Designing a minibinder against a YhcH/YjgK/YiaL family protein

The binder covers a helix, the following loop and a short piece of strand on a YhcH/YjgK/YiaL family protein from Candidatus Scalindua sp. This surface mixes polar and charged side chains with a few hydrophobic ones.

Target sequence: MIIDRVEYCGCYPYGSAWNRAFTFLRTVTPNSEETKYEIQGDDIHAIISSYNTKEPHKFEAHREYVDIQCILEGQELIESTTLNELAVDIPYDSEKDVAFYLKSDSWKTISHLLPGIFIVFFPHDAHMPGVSVGDSPAFVKKVVVKIKAELLRL

Starting binder, 67 residues: NEEEKEEDKELLEEILAQAIARYNANKKKVAAAGKKSSKGQQEADAKLAKSLLTSIESILKELKKLQ

Folding the sequences together gives this model.
């Protein structure tokens, strides 16, 4: 996984798909509509949504797409570890491109996601988004850009 | 570099055209419905219009940087 300031996205030589994702992200504001956006058909698309943060729950991972996540409003914690550290809870759903995993006693990273920060989850990264920073649920508006993994030449 | 600027311009113009088309479609929907739509629907349509105008302005700012 990668976590960095959006201003440093040019330090990552992942090619055209990466550049298109960040070109789109520069047009997004807290007032942007909560919907699906096509950047390059389904191969590169974005989802803007809002929710309240909650307590730690389940890890998720994706197989077909790499996630680039940015906060538009609010803040959250995201827990992450590598997929090989976890047991499957809900098997892979190819229509939603998601599987869910049980928590384990293995190592994890806890990232504080704020406006101006991006985080990247590759298919081998399990992540638990939307965890409350404080003691109570808080509003978050987030954009997730999904890039077909093959476009990043991983 | 010129190739990256051209790719950025093409993407920005495409998403601008989509935002404008959605803004105009929403205006036509509102005009056709008149006062017969619910109060909740009227508020949602107004919020969408403001959201789309903000997006258009943001995209135009990015296009100006490429001039």
């Amino acid at each position: 996984m990668i976590i960095d300031r959006v201003e440093y996205c040019g330090c990552y030589p992942y090619g055209s798909a990466w550049n298109r994702a960040f070109t789109f992200l520069r047009t997004v504001t807290p007032n942007s509509e909560e919907t699906k956006y096509e950047i390059q058909g389904d191969d590169i698309h974005a989802i803007i949504s809002s929710y309240n943060t909650k307590e730690p729950h389940k890890f998720e991972a994706h197989r077909e797409y790499v996630d680039i996540q940015c906060i538009l409003e609010g803040q959250e914690l995201i827990e992450s570890t590598t997929l090989n550290e976890l047991a499957v809870d809900i098997p892979y759903d190819s229509e939603k491109d998601v599987a869910f995993y049980l928590k384990s006693d293995s190592w994890k990273t806890i990232s504080h996601l704020l406006p101006g920060i991006f985080i990247v989850f590759f298919p081998h990264d399990a992540h638990m988004p939307g965890v409350s920073v404080g003691d109570s649920p808080a509003f978050v508006k987030k954009v997730v850009v999904k890039i077909k993994a093959e476009l990043l030449r991983l | 570099n010129e190739e990256e600027k051209e790719e950025d311009k093409e993407l920005l113009e495409e998403i601008l055209a989509q935002a404008i088309a959605r803004y105009n479609a929403n205006k036509k929907k509102v005009a056709a419905a008149g006062k017969k739509s619910s109060k909740g629907q009227q508020e949602a349509d107004a919020k969408l219009a403001k959201s789309l105008l903000t997006s258009i302005e943001s995209i135009l700012k990015e296009l100006k940087k490429l001039q």

All structures and binding outcomes here are computed, and none has been measured. The binder's first helix lies against target Arg20, Thr23 and Ile39, while its second meets Arg26, Thr27, Asn31 and Glu33. Each mutant carries one substitution in the binder and is compared with the template, the best design so far.

1. Problem: Is the binder predicted to bind worse after Glu62Leu? Solution: Yes, worse. In the second helix, Glu62 rests against target Arg26 and Thr27 and forms a salt bridge with the arginine. Leucine cannot pair with that charge, which may explain the loss, but the mutant's modelled placement is too uncertain to interpret its contacts.

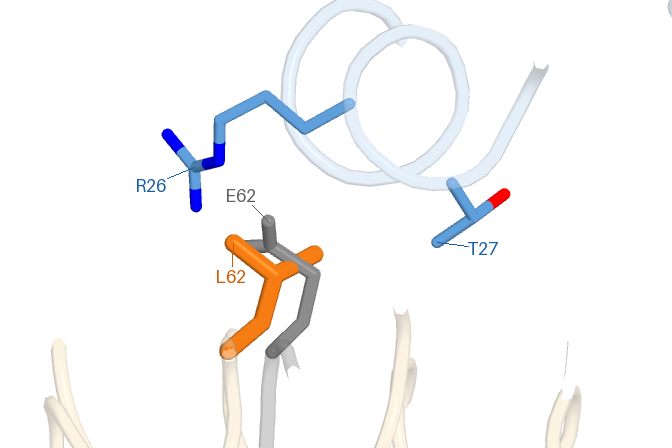
Glu62Leu beside target Arg26 and Thr27, with the old side chain gray, the new one orange and target residues blue. Dashes in these pictures mark polar contacts in a single prediction; the text follows the consensus of the predictions, so the two can differ.

2. Problem: Is Thr54Asp tolerated without loss of predicted affinity? Solution: Yes, and it even improves greatly. Thr54, in the second helix, only leans on Asn31 of the target's loop. Aspartate keeps that contact and adds a hydrogen bond, probably because its carboxylate is a good acceptor. This mutant becomes the template.

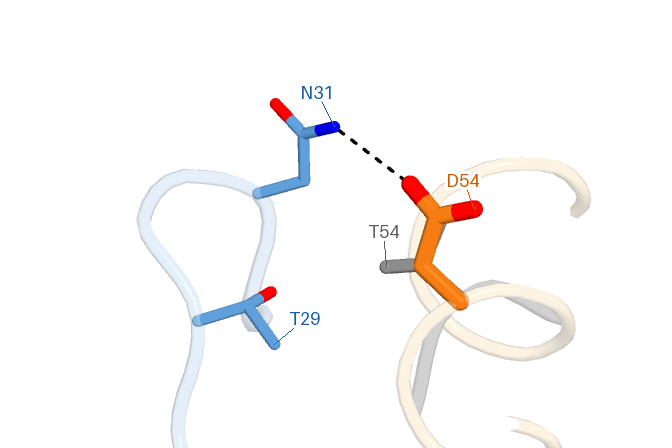
Thr54Asp with target Thr29 and Asn31.

3. Problem: Is Glu7Ile expected to favour binding? Solution: No, it is unfavourable. Glu7, in the first helix, grazes target Ser16 and Arg20, and isoleucine grazes only Arg20. Such faint contacts do not explain the loss.

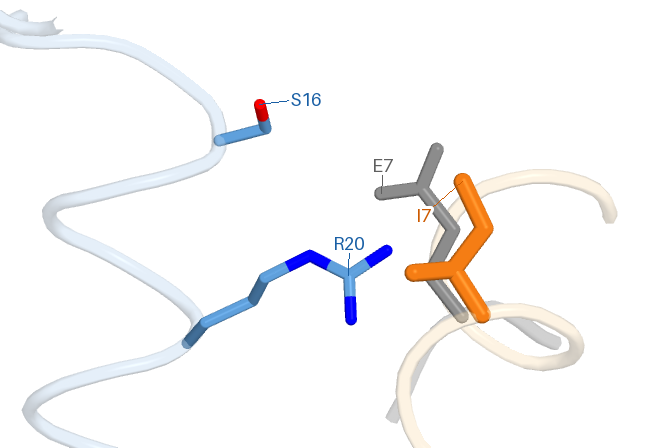
Glu7Ile with target Ser16 and Arg20.

4. Problem: What is the computed verdict on Arg22Lys? Solution: Beneficial. Both side chains reach from the first helix to form a salt bridge with target Glu33, so the contacts leave lysine's advantage unexplained. Lys22 joins Asp54 in the template.

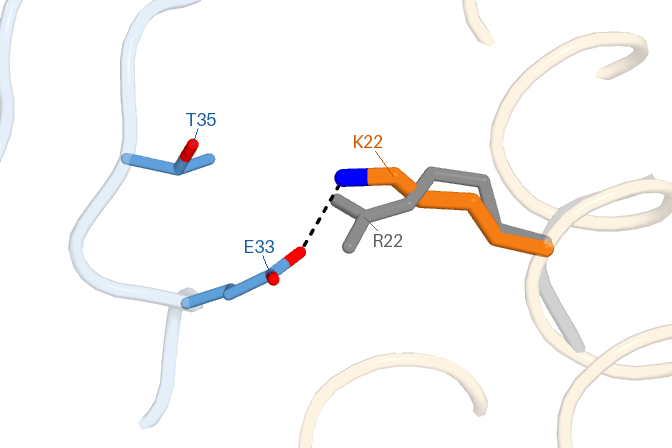
Arg22Lys with target Glu33 and Thr35.

5. Problem: Does Leu11Met make a worse binder in the model? Solution: Yes, much worse. Leu11, in the first helix, nestles against target Arg20, Thr23 and Ile39; methionine trades Thr23 for Phe24. Binder Glu4 and Ile15 gain contacts with target Ser16 and Phe24, respectively, but two hydrogen bonds disappear: binder Glu7 to target Ser16, and binder Ser58 to the backbone of target Thr27. The longer side chain seems to shift how both helices sit.

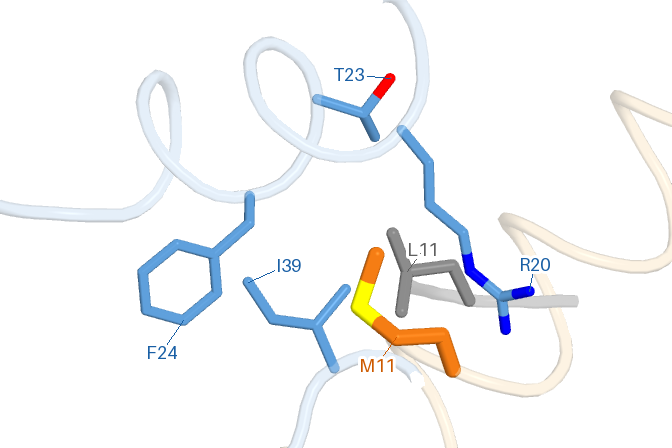
Leu11Met with target Arg20, Thr23, Phe24 and Ile39.

6. Problem: Does predicted affinity survive Glu7Gln? Solution: Yes, essentially unchanged. In the current template Glu7 hydrogen-bonds to target Ser16, whereas glutamine merely brushes Ser16 and Arg20. Neither that bond nor the negative charge appears necessary. The template keeps Glu7.

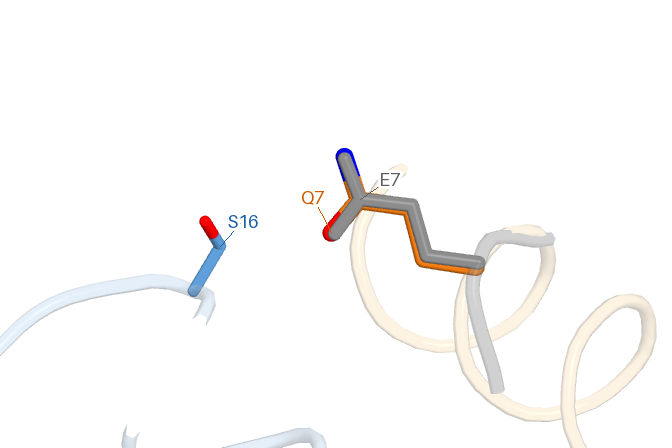
Glu7Gln with target Ser16.

7. Problem: Would you expect Ile15Phe to be a favourable change? Solution: It is predicted to be neutral. Ile15, in the first helix, touches target Thr27, while the larger ring lies against Thr23, Phe24 and Ile39. Meanwhile binder Glu7 loses its bond to target Ser16, and binder Asp8 its packing against target Thr23. Gains and losses may cancel, and Ile15 stays.

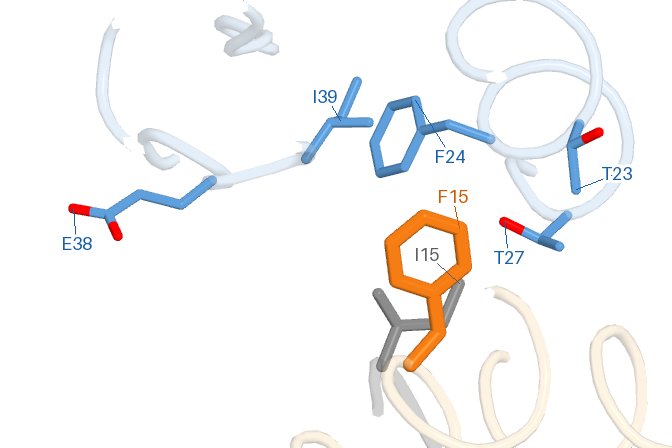
Ile15Phe with target Thr23, Phe24, Thr27, Glu38 and Ile39.

8. Problem: What verdict does the model give on Leu12Ile? Solution: Detrimental. Both isomers contact target Thr23 from the first helix. Binder Asp8 gains a salt bridge with target Arg26, and binder Ile15 and Asp54 gain packing against target Phe24 and Asn31, respectively. However, binder Glu7 loses its bond to target Ser16, and binder Ser58 its packing against target Thr27. Branching nearer the backbone may disturb the fit.

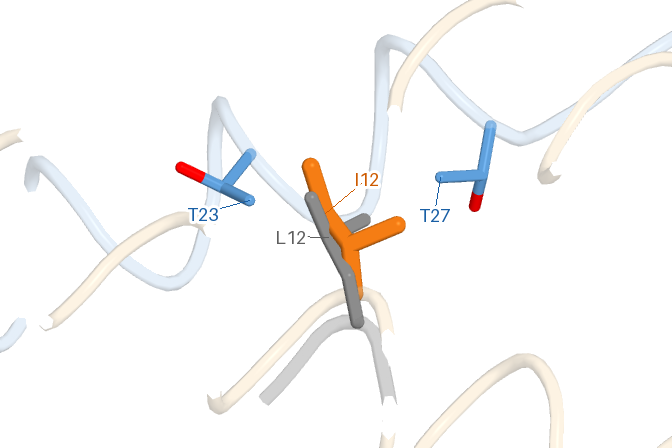
Leu12Ile with target Thr23 and Thr27.

9. Problem: Is binding predicted to be worse after Glu7Met? Solution: No, about the same, so the template stands. Methionine gives up the bond to target Ser16 and only skims Ser16 and Arg20, while binder Asp54 gains packing against target Asn31. Since glutamine and methionine both pass, isoleucine's trouble may be its branched shape, though it was tried on an earlier template.

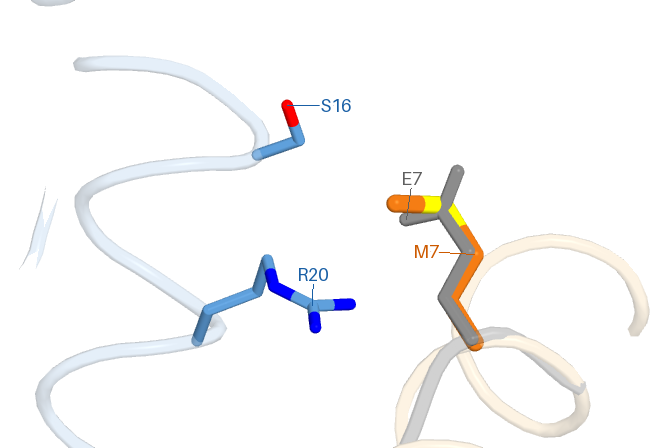
Glu7Met with target Ser16 and Arg20.

10. Problem: Is Ser55Glu tolerated without loss of computed affinity? Solution: No, a great deal is lost. Ser55, in the second helix, lightly touches target Ser32, and glutamate just reaches Tyr37. These contacts say little, but a long, charged side chain may be hard to accommodate so close to the target's loop.

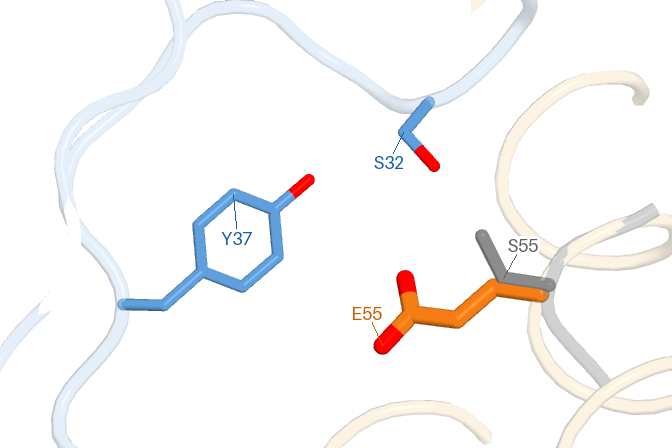
Ser55Glu with target Ser32 and Tyr37.

11. Problem: Could you say whether Asp8Asn is predicted to favour binding? Solution: Yes, it is favourable. Asp8, in the first helix, rests on target Thr23 and hydrogen-bonds to it. Asparagine keeps both interactions and adds a bond to target Asn19. It also removes a charge, so either change could be responsible. The template now carries Asn8, Lys22 and Asp54.

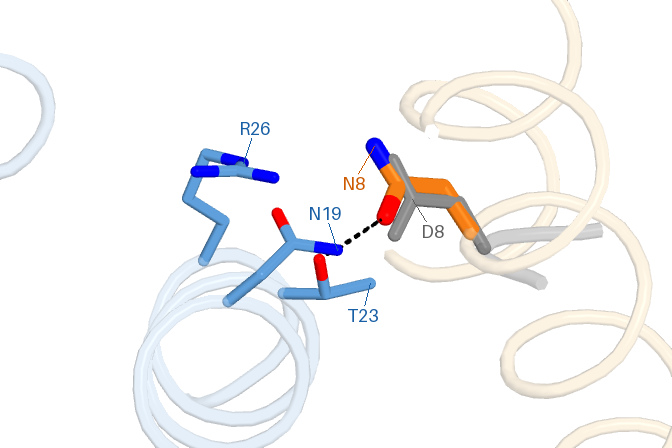
Asp8Asn with target Asn19, Thr23 and Arg26.

12. Problem: And the predicted verdict on Glu13Asn? Solution: Neutral. Neither side chain makes lasting contact with the target from this first-helix position, which fits the lack of effect. Glu13 stays.

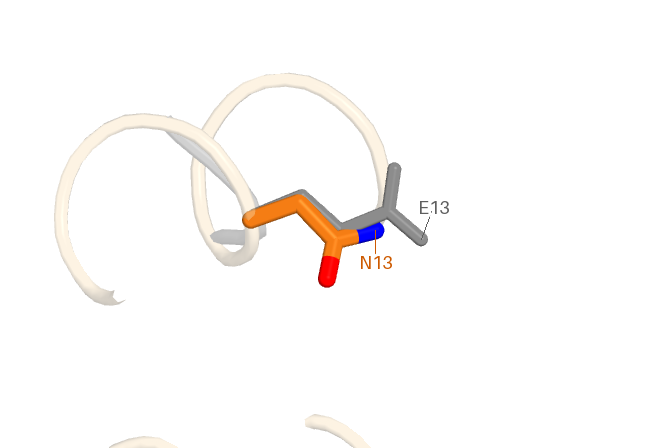
Glu13Asn, with no target residue close enough to be drawn.

13. Problem: Is the modelled binding worse after Ile15Leu? Solution: No, about the same. The side chain exchanges contact with target Thr27 for contact with Phe24. As with phenylalanine, one hydrophobic contact seems able to replace another, and the template is unchanged.

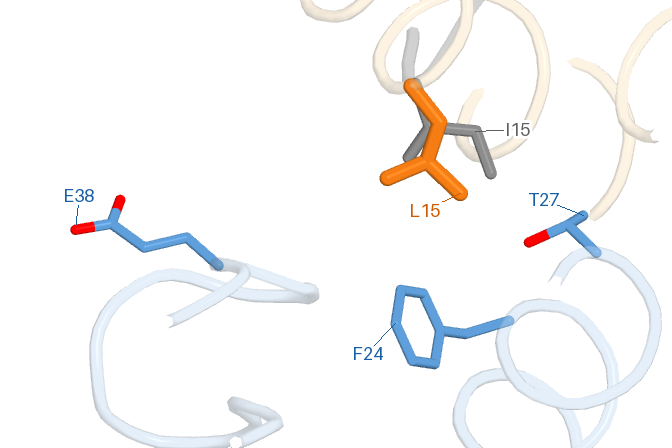
Ile15Leu with target Phe24, Thr27 and Glu38.

14. Problem: Can the binder take Leu48Ala without losing predicted affinity? Solution: No, it falls sharply. Leu48, in the second helix, lies against target Glu33, and alanine makes no stable contact. Even a charged residue has carbon atoms to pack against, and leucine probably supplies the reach to cover them.

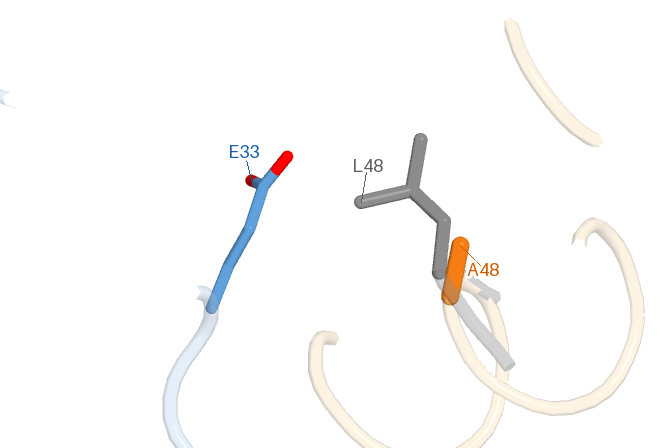
Leu48Ala with target Glu33.

15. Problem: Is Leu48Asp a favourable change in the model? Solution: No, strongly unfavourable. Aspartate also loses the contact with target Glu33, and binder Ile15 comes away from target Thr27. Like charges may repel, but alanine fares badly too, so lost hydrophobic packing is the likelier shared cause.

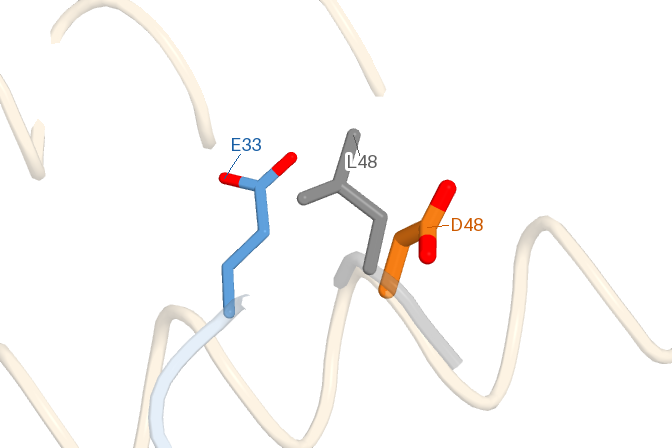
Leu48Asp with target Glu33.

16. Problem: What is the computed verdict on Asn8Ala? Solution: Neutral, and Asn8 stays. Alanine gives up the hydrogen bonds to target Asn19 and Thr23 and scarcely reaches Thr23. This suggests that asparagine's advantage over aspartate comes more from shedding the charge than from the extra bond.

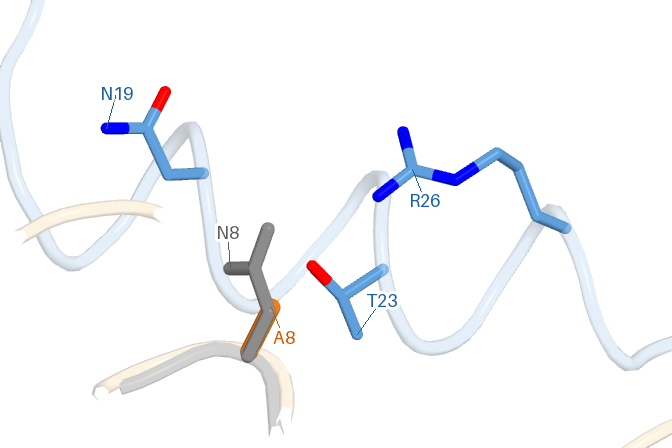
Asn8Ala with target Asn19, Thr23 and Arg26.

17. Problem: Is the binder expected to bind worse after Glu4Asn? Solution: No, about the same. Glu4, near the start of the first helix, rests on target Asn19, which the shorter asparagine only brushes. This outlying contact seems to matter little, and Glu4 stays.

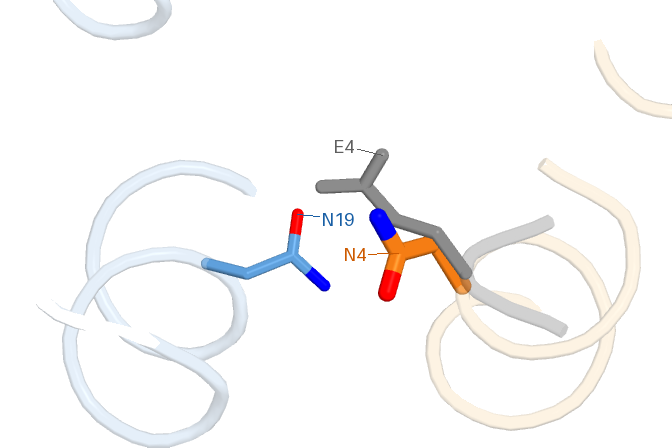
Glu4Asn with target Asn19.

The best design is the template from mutant 11, Asp8Asn/Arg22Lys/Thr54Asp. It has a confidently modelled interface and is predicted to bind far better than the starting binder.

Final sequence: NEEEKEENKELLEEILAQAIAKYNANKKKVAAAGKKSSKGQQEADAKLAKSLLDSIESILKELKKLQ

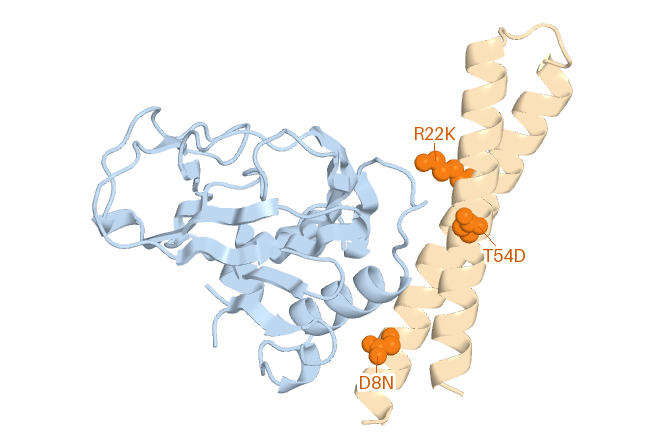
The final complex, with the target pale blue, the binder pale orange and side chains that differ from the start as orange spheres.

What does this target want from a binder? Along its helix, the predictions favour leucine at binder positions 11 and 12, both against target Thr23, and an uncharged residue at 8. They also favour keeping binder Glu62 opposite target Arg26. At the target's loop, they favour binder Asp54 bonding to Asn31, a small serine at binder position 55, and binder Lys22 and Leu48 meeting Glu33 through charge and packing, respectively. Binder Ser51 and Ser58 bond to the target's backbone and Ile59 rests on target Thr27, though none of the three is varied here.

Binder position 15 accepts all three hydrophobic side chains tried, and 4 and 13 accept asparagine. Position 7 takes glutamine or methionine, but isoleucine is disfavoured. Above all, the predictions warn against shortening or charging Leu48, putting glutamate at 55, and assuming that a similar hydrophobic residue can replace Leu11 or Leu12.